Q: What surface of the target does this antibody Fv cover?

A: It lies across a helix and the neighbouring strands of an Arm DNA-binding domain-containing protein from Pseudomonadota. All structures and outcomes here are computed predictions, untested by experiment.

Q: The target sequence is: MLNDAKLRGAKPRDKAYKLTDSHRLYLEVKPSGGKLWRWNYSYDGKQKSMNFGIYPMVSLLDARTKRDEAYAVLC

The starting Fv, numbered sequentially along each chain, is: VH: EVQLQQSGTVLARPGASVKMSCKASGYISTGDFIHWVKQRPGQGLEWIGTIHLLSGDTSYNQKFKGKAKLTAVTSASTAYMEVSSLTNEDSAVYYCTRLNVTRGLWDVYWGQGTSVTVSS VL: DVLMTQTPLSLPVSLGDQASISCRSSQSLPTILGNTYVEWYLQKPGQSPKLLIYKVSNRASGVPDRFSGSGSGTDFTLKISRVEAEDLGVYYCFQLSGPKTFGGGTKLEIK

The two are predicted to dock like this:
Amino acid sequence: MLNDAKLRGAKPRDKAYKLTDSHRLYLEVKPSGGKLWRWNYSYDGKQKSMNFGIYPMVSLLDARTKRDEAYAVLC
Amino acid sequence: EVQLQQSGTVLARPGASVKMSCKASGYISTGDFIHWVKQRPGQGLEWIGTIHLLSGDTSYNQKFKGKAKLTAVTSASTAYMEVSSLTNEDSAVYYCTRLNVTRGLWDVYWGQGTSVTVSS
Amino acid sequence: DVLMTQTPLSLPVSLGDQASISCRSSQSLPTILGNTYVEWYLQKPGQSPKLLIYKVSNRASGVPDRFSGSGSGTDFTLKISRVEAEDLGVYYCFQLSGPKTFGGGTKLEIK
Repeated sequence: MLNDAKLRGAKPRDKAYKLTDSHRLYLEVKPSGGKLWRWNYSYDGKQKSMNFGIYPMVSLLDARTKRDEAYAVLC
Repeated sequence: EVQLQQSGTVLARPGASVKMSCKASGYISTGDFIHWVKQRPGQGLEWIGTIHLLSGDTSYNQKFKGKAKLTAVTSASTAYMEVSSLTNEDSAVYYCTRLNVTRGLWDVYWGQGTSVTVSS
Repeated sequence: DVLMTQTPLSLPVSLGDQASISCRSSQSLPTILGNTYVEWYLQKPGQSPKLLIYKVSNRASGVPDRFSGSGSGTDFTLKISRVEAEDLGVYYCFQLSGPKTFGGGTKLEIK
């Protein structure tokens, strides 16, 4: 589970990396320092993802809400 | 402004198929979904299925599996629904609705509807 | 499948009255991280439906505060505190917590 301290404290690295929340939501931390919300889902045996926007403009609560709503719509 | 434009009225014979369209205006993002909804004359609303515009991924009401087929052509920003083996019970107005989950479930738009009449 | 039963089927009112519309699901609707996914729509004659309420109690953009939604489990309610002429039409509940289903509709009309 993520919290704001983990999100704010995440520093860029040489390669993009993930900070995982629950239910396949994660924050991708890019080498540029950008922090992008992504949600992974499966369809027809393939892994797919959606982009929910950039932290901190999109808060942790906002991203979790978008994940739940996308799941309700799709599933 | 009009967010969804649906194709025009269809008169069809029993046993035929009809394919109708729902064109989305503006930019299509990974959050865009289309619901399809049936309304028979003087009756209520019935959910048919949902399609994710960019991927073509679908979810169907079990009642409509095999009856309705949802597709999308991303380059044309258009979702399609084909209703097969038409009977009088398929005579209805068919709506598409658009929502974008990155903005939220409150951001919902409805097309004007496509009227389908099935008669012998 | 989850059935949504709306009552009443017809609700005659005078302008300025309070109106209350009920929607009951055949099964308790699950929550997803504390949210229940029930929506309310209004369809005026000759028009497409318009969203009023989402996630049980949240008003959609531009919806007057005389509209309120409530409920949990199997019982959901839409209330209109003072009915105006623009509120007349057919109201539908809609659930997204599994196979998506609409209620049968409630016609709000003048006495």

The first design combines heavy-chain L105D with light-chain N35S and K100L. Does binding go down?

A: Yes, predicted binding falls sharply. In the parent sequence, heavy-chain L105 in CDR-H3 rests on target E69, light-chain K100 in CDR-L3 hydrogen-bonds to the backbone of target A72 and V73, and light-chain N35 grazes target D68. The variant has no reliable placement. An aspartate beside E69 may be repelled, but the three effects cannot be separated.

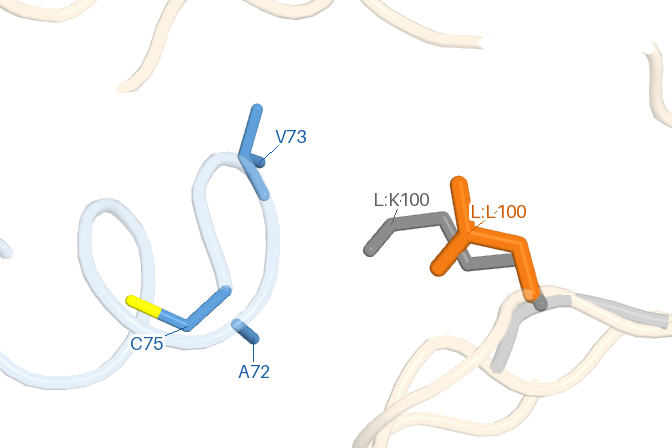
Light-chain K100L overlaid on the parent pose near target A72, V73 and C75, with the old side chain gray, the new one orange and target residues blue. In every panel, a dashed line is a polar contact in that particular model; the description keeps to bonds found in a majority of the models.

Q: Is the effect of heavy-chain S59E and G104K with light-chain K55I positive, negative or null?

A: Strongly negative, as modelled. Light-chain K55 in CDR-L2 forms a salt bridge with target E69, which isoleucine cannot make. Heavy-chain S59 and G104 only brush target L74 and E69, respectively. The lost charge pair may matter, though the new pose is too uncertain to tell.

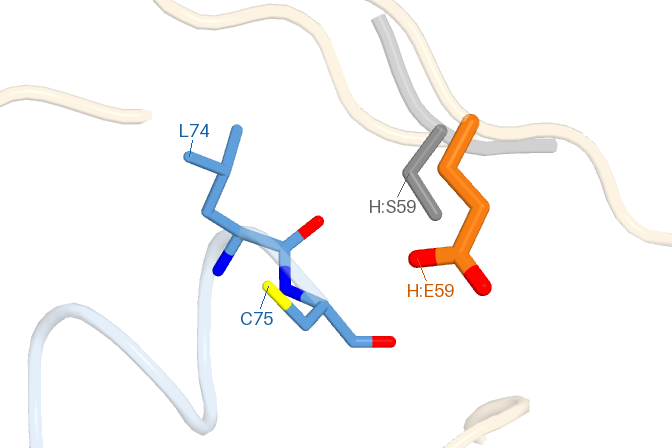
Heavy-chain S59E overlaid on the parent pose near target L74 and C75.

Q: By your best estimate, do heavy-chain H52L and light-chain L96I strengthen, weaken or preserve binding?

A: They roughly preserve it, by this estimate. In CDR-H2, leucine lies against target M50 as histidine does, and the CDR-L3 isoleucine makes fuller contact with target A72. Extra packing around target E69 brings no clear benefit, so the parent sequence stays.

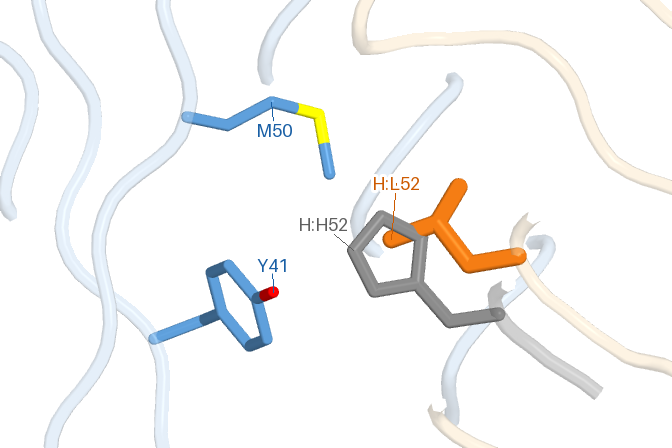
Heavy-chain H52L beside target Y41 and M50.

Q: In what direction, if any, do heavy-chain F33D and light-chain L33R move binding?

A: Far downward, in the prediction. Heavy-chain F33 in CDR-H1 covers target M50, V73 and L74, while light-chain L33 in CDR-L1 meets target H23 and D68. No dependable pose emerges. Putting a charge against that hydrophobic patch is plausibly costly, although the arginine may contribute.

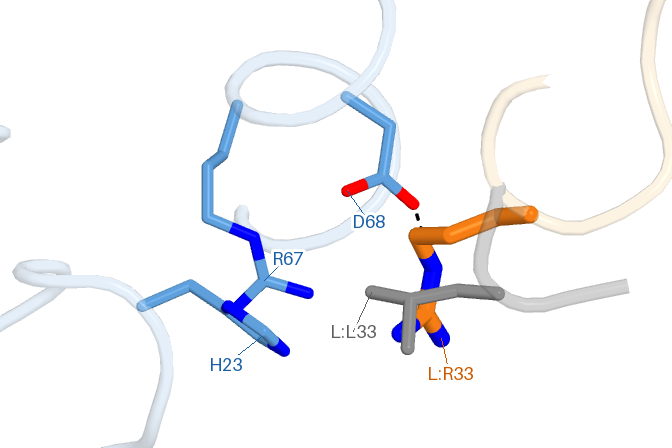
Light-chain L33R beside target H23, R67 and D68.

Q: Does binding drop with heavy-chain T102R alone?

A: Yes, it is predicted to drop. This CDR-H3 threonine touches target F52 and hydrogen-bonds through its backbone to target K66. The variant cannot be placed confidently; a long, positive side chain may sit poorly so near a lysine.

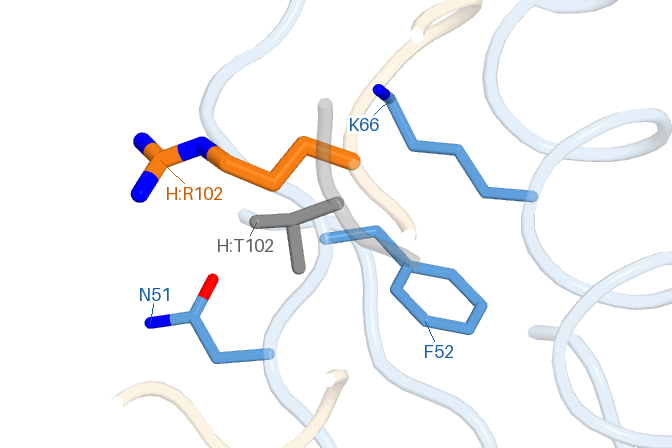
Heavy-chain T102R overlaid on the parent pose near target N51, F52 and K66.

Q: Is heavy-chain T102I with light-chain I32L and P99D positive, negative or null for affinity?

A: Positive, as computed, and this becomes the parent sequence. Heavy-chain I102 gives up the threonine's contacts. Light-chain position 32 keeps target Y71 and trades D68 for A72, while light-chain position 99 has no stable contact either way. These contacts do not readily explain the gain.

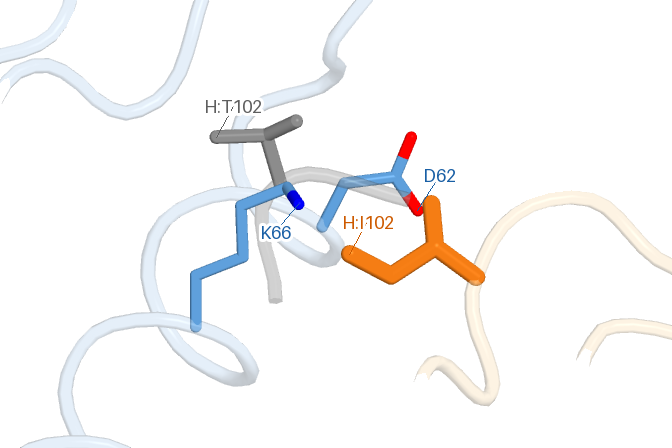
Heavy-chain T102I near target D62 and K66, with the old binder overlaid on the new pose.

Q: Would you expect heavy-chain G31S with light-chain L96F and K100W to strengthen, weaken or preserve binding?

A: To strengthen it greatly, by this estimate, and all three carry forward. Where glycine has no lasting contact, the CDR-H1 serine meets target F52 and hydrogen-bonds to K66. Light-chain F96 and W100 keep their positions' packing on target A72 and V73, now with broad rings that may cover these small nonpolar residues better. The pose also shifts, and heavy-chain H35 leaves target V73 and hydrogen-bonds to E69. No single replacement can take the credit.

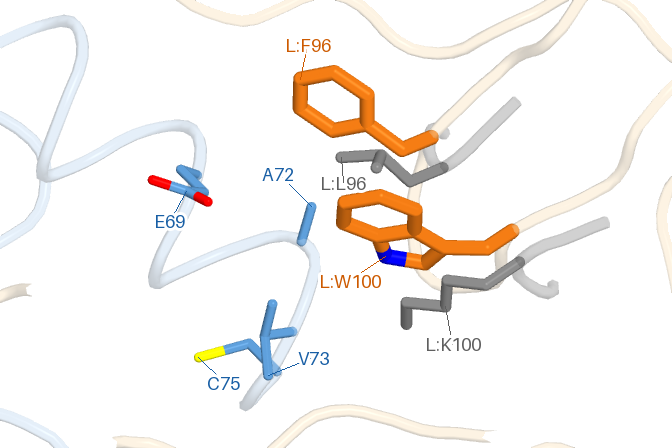
Light-chain K100W and L96F beside target E69, A72, V73 and C75.

Q: Which way, if any, does heavy-chain T50V move binding?

A: Steeply downward, as modelled. Both side chains touch target V73 from CDR-H2, but heavy-chain H35 loses its bond to target E69, and heavy-chain S59 loses its hold on V73. Since valine is about the same size, the threonine hydroxyl may help organize these polar neighbours.

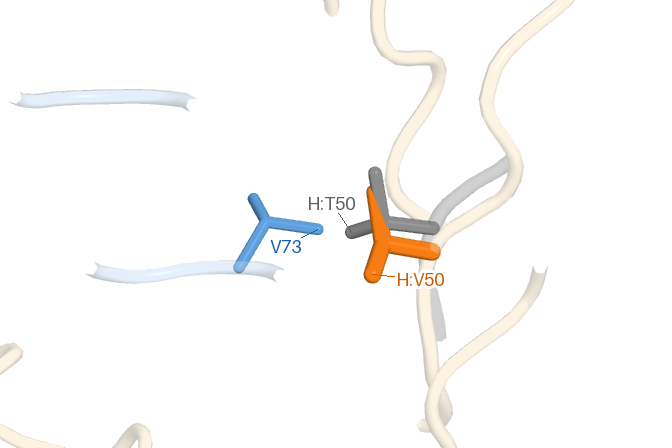
Heavy-chain T50V beside target V73.

Q: Does binding fall after heavy-chain S59F and R103F with light-chain N35E?

A: Yes, the predicted fall is large. Heavy-chain F59 reaches target Y41, Y43, M50, V73 and L74, but forfeits serine's hydrogen bond to the V73 backbone. Heavy-chain position 103 loses its backbone bond to target D62, heavy-chain F33 leaves target L74, and light-chain E35 finds no steady partner. The added packing apparently fails to repay those losses.

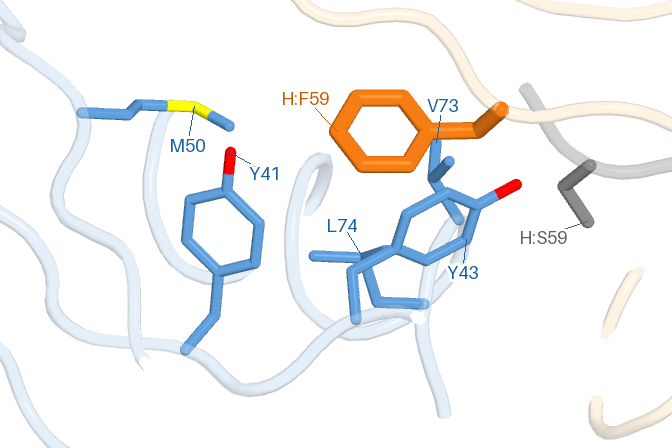
Heavy-chain S59F among target Y41, Y43, M50, V73 and L74.

Q: Are heavy-chain F33M, H52G and S55R together positive, negative or null?

A: Very negative in the prediction, with no trustworthy pose. In the parent sequence, heavy-chain F33 spans target M50, E69, A70, V73 and L74, heavy-chain H52 also meets M50, and heavy-chain S55 skims target Y41 and K48. Removing both rings probably uncovers the hydrophobic patch, and the arginine could be repelled by K48.

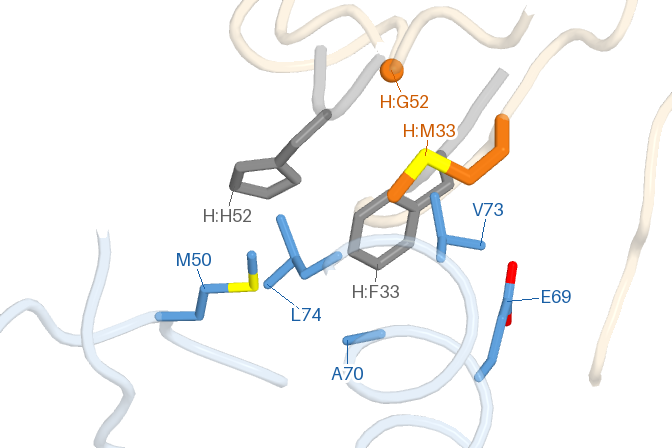
Heavy-chain F33M and H52G near target M50, E69, A70, V73 and L74.

Q: What is your estimate for heavy-chain D107L: stronger, weaker or preserved binding?

A: Stronger, by this estimate, so it joins the parent sequence. Neither side chain steadily touches the target, which suggests an indirect effect on the shape of CDR-H3. Heavy-chain V101 and R103 gain backbone hydrogen bonds to target K66 and M57, respectively, while light-chain F96 loses contact with target A72.

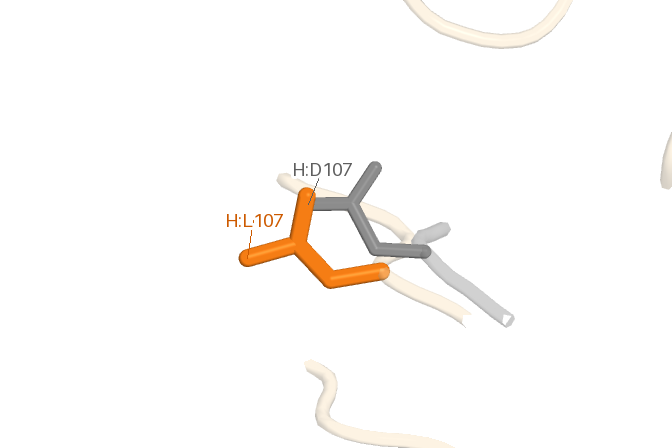
Heavy-chain D107L, with no target residue close enough to draw.

Q: In what direction, if any, does light-chain T31I take binding?

A: Sharply downward, as computed. This CDR-L1 position has no stable target contact before or after, yet the pose shifts, separating heavy-chain T30 from target N51 and undoing the packing of heavy-chain S31 on target F52. Local contacts do not explain the shift.

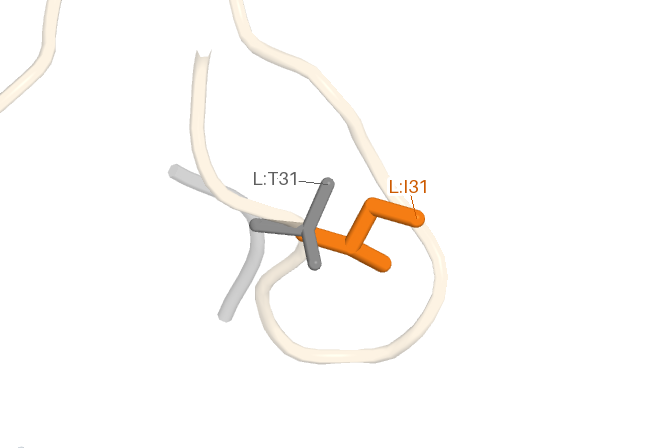
Light-chain T31I, with the old binder overlaid on the new pose and no target residue nearby.

Q: Does heavy-chain D57F lower binding?

A: Yes, predicted binding is much lower. The CDR-H2 aspartate hydrogen-bonds to target Y41, lies against Y43 and forms a salt bridge with K48. Phenylalanine keeps Y43 and adds target M50 and L74, but loses both polar interactions, and CDR-H1 hydrogen bonds to target N51 and K66 also go. Despite new contacts elsewhere, these strands seem to prefer an acidic partner.

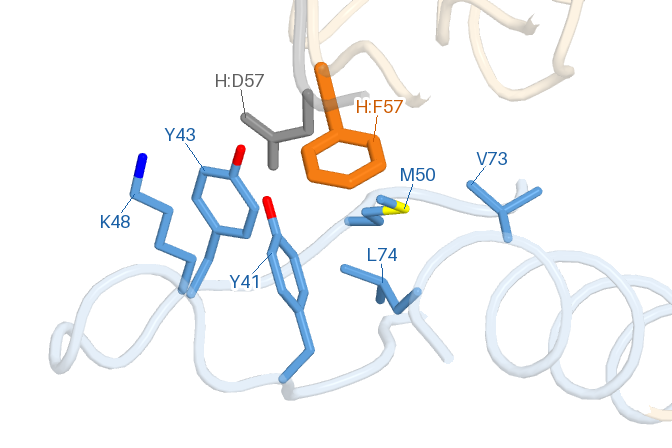
Heavy-chain D57F among target Y41, Y43, K48, M50 and L74.

Q: Is the effect of heavy-chain L99N and N100E positive, negative or null?

A: Positive, as modelled, and both are kept. The CDR-H3 asparagine retains leucine's packing on target E69 and adds a hydrogen bond, a plausible match of amide to carboxylate. Heavy-chain position 100 goes from grazing target K66 to no stable contact. Heavy-chain W106 also settles against E69, although the loop's backbone bonds to target K66 and M57 disappear. The gain belongs to the pair.

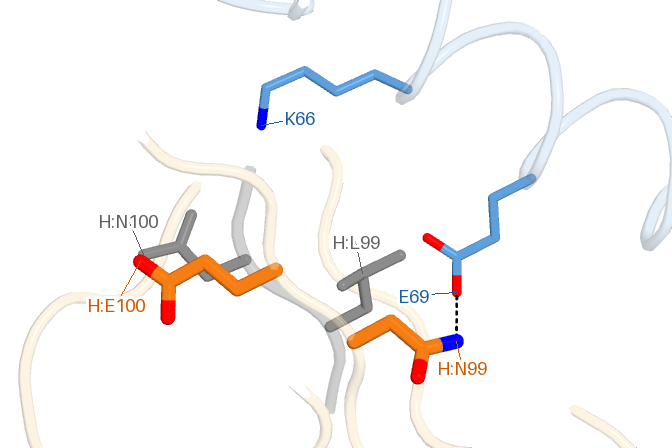
Heavy-chain L99N and N100E near target K66 and E69.

Q: Do you estimate that heavy-chain T50K with light-chain L32I and Y37L strengthens, weakens or preserves binding?

A: It weakens it severely, by this estimate, and leaves the pose uncertain. Heavy-chain T50 sits against target V73, where lysine would bring bulk and charge. Light-chain Y37 hydrogen-bonds to target D68, which a leucine side chain cannot do, and light-chain L32 rests on target Y71. Any of the three could contribute.

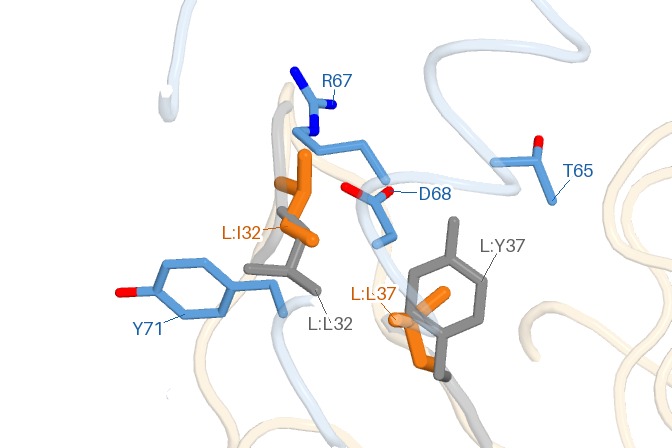
Light-chain L32I and Y37L overlaid on the parent pose near target T65, R67, D68 and Y71.

Q: Which way, if any, does heavy-chain S31T shift binding?

A: Neither way; predicted binding stays about level, and the parent sequence stands. Threonine keeps the contact with target F52 but lacks serine's hydrogen bond to K66, suggesting that this bond is dispensable.

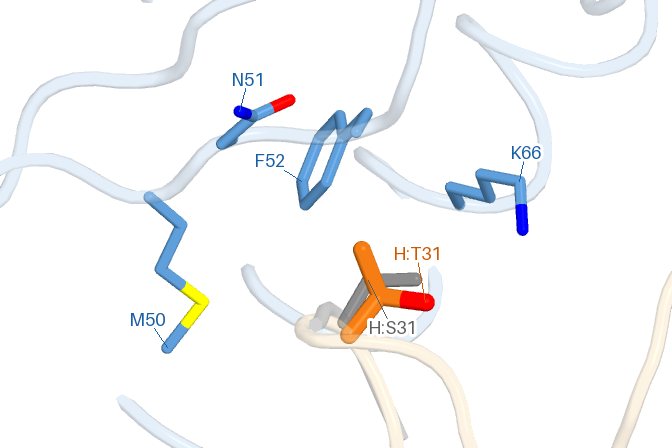
Heavy-chain S31T beside target M50, N51, F52 and K66.

Q: Does binding go down with heavy-chain W106H?

A: Yes, by a wide margin in the prediction. The CDR-H3 tryptophan lies across target T65 and E69, whereas histidine holds no steady contact. Heavy-chain L105 picks up E69, but heavy-chain H35 loses its bond there, and heavy-chain F33 comes off target M50 and E69. The larger ring may brace this whole region.

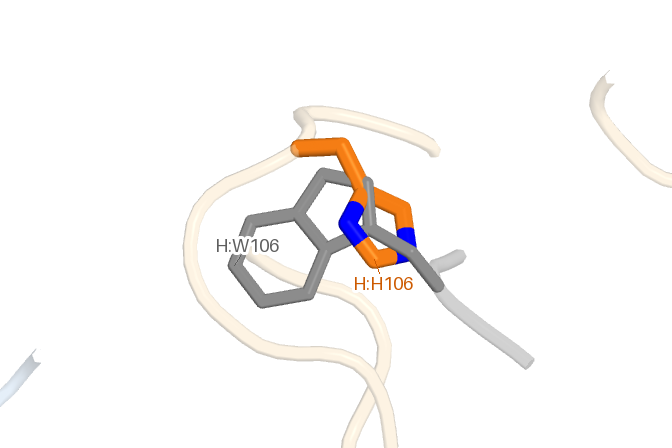
Heavy-chain W106H, with the old binder overlaid on the new pose and no target residue nearby.

Q: Is light-chain L33G positive, negative or null for affinity?

A: About null, as computed, so it is not kept. Leucine leans on target R67, while glycine only brushes R67 and D68. That packing appears to add little.

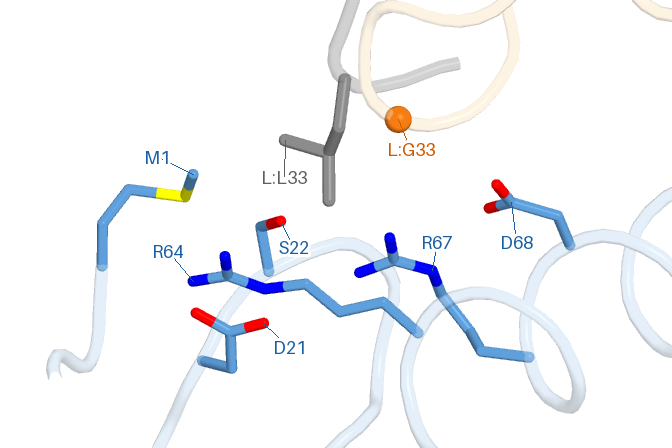
Light-chain L33G near target D21, S22, R64, R67 and D68.

Q: Which design is best overall?

A: The one carrying heavy-chain G31S, L99N, N100E, T102I and D107L with light-chain I32L, L96F, P99D and K100W. It is predicted to bind far better than the start, with a confidently modelled interface.

Its sequence is: VH: EVQLQQSGTVLARPGASVKMSCKASGYISTSDFIHWVKQRPGQGLEWIGTIHLLSGDTSYNQKFKGKAKLTAVTSASTAYMEVSSLTNEDSAVYYCTRNEVIRGLWLVYWGQGTSVTVSS VL: DVLMTQTPLSLPVSLGDQASISCRSSQSLPTLLGNTYVEWYLQKPGQSPKLLIYKVSNRASGVPDRFSGSGSGTDFTLKISRVEAEDLGVYYCFQFSGDWTFGGGTKLEIK

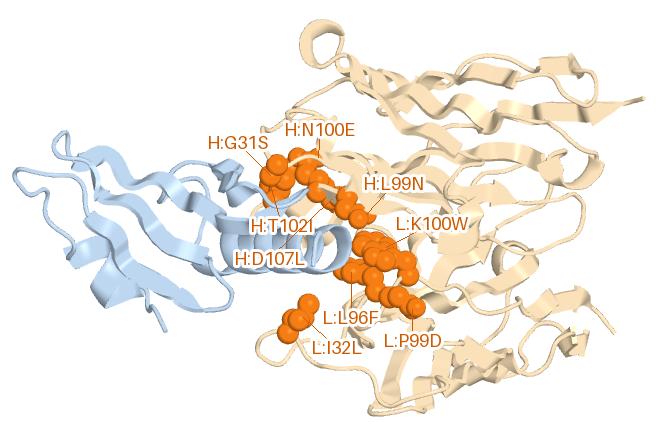
The whole final complex, with the target pale blue, the binder pale orange and side chains that differ from the start as orange spheres.

Q: What does this target want from a binder?

A: The predictions favor large rings along the target helix: heavy-chain F33 over the M50, V73 and L74 patch, heavy-chain W106 over T65 and E69, and light-chain F96 and W100 around A72 and V73. Of these, only W106 is tested alone.

They also favor matched polar partners. Heavy-chain D57 supplies an acid for target Y41 and K48, and heavy-chain T50 a small hydroxyl-bearing side chain beside target V73. Less direct evidence supports hydrogen bonds from heavy-chain H35 and N99 to target E69, heavy-chain S59 to the target V73 backbone, and light-chain Y37 to target D68.

They disfavor trading those polar groups for hydrophobic ones, shrinking the central rings, or placing arginine at heavy-chain 102. Heavy-chain 31 and light-chain 33 allow some variation. Positions without steady target contact still count, with leucine favored over aspartate at heavy-chain 107 and threonine over isoleucine at light-chain 31.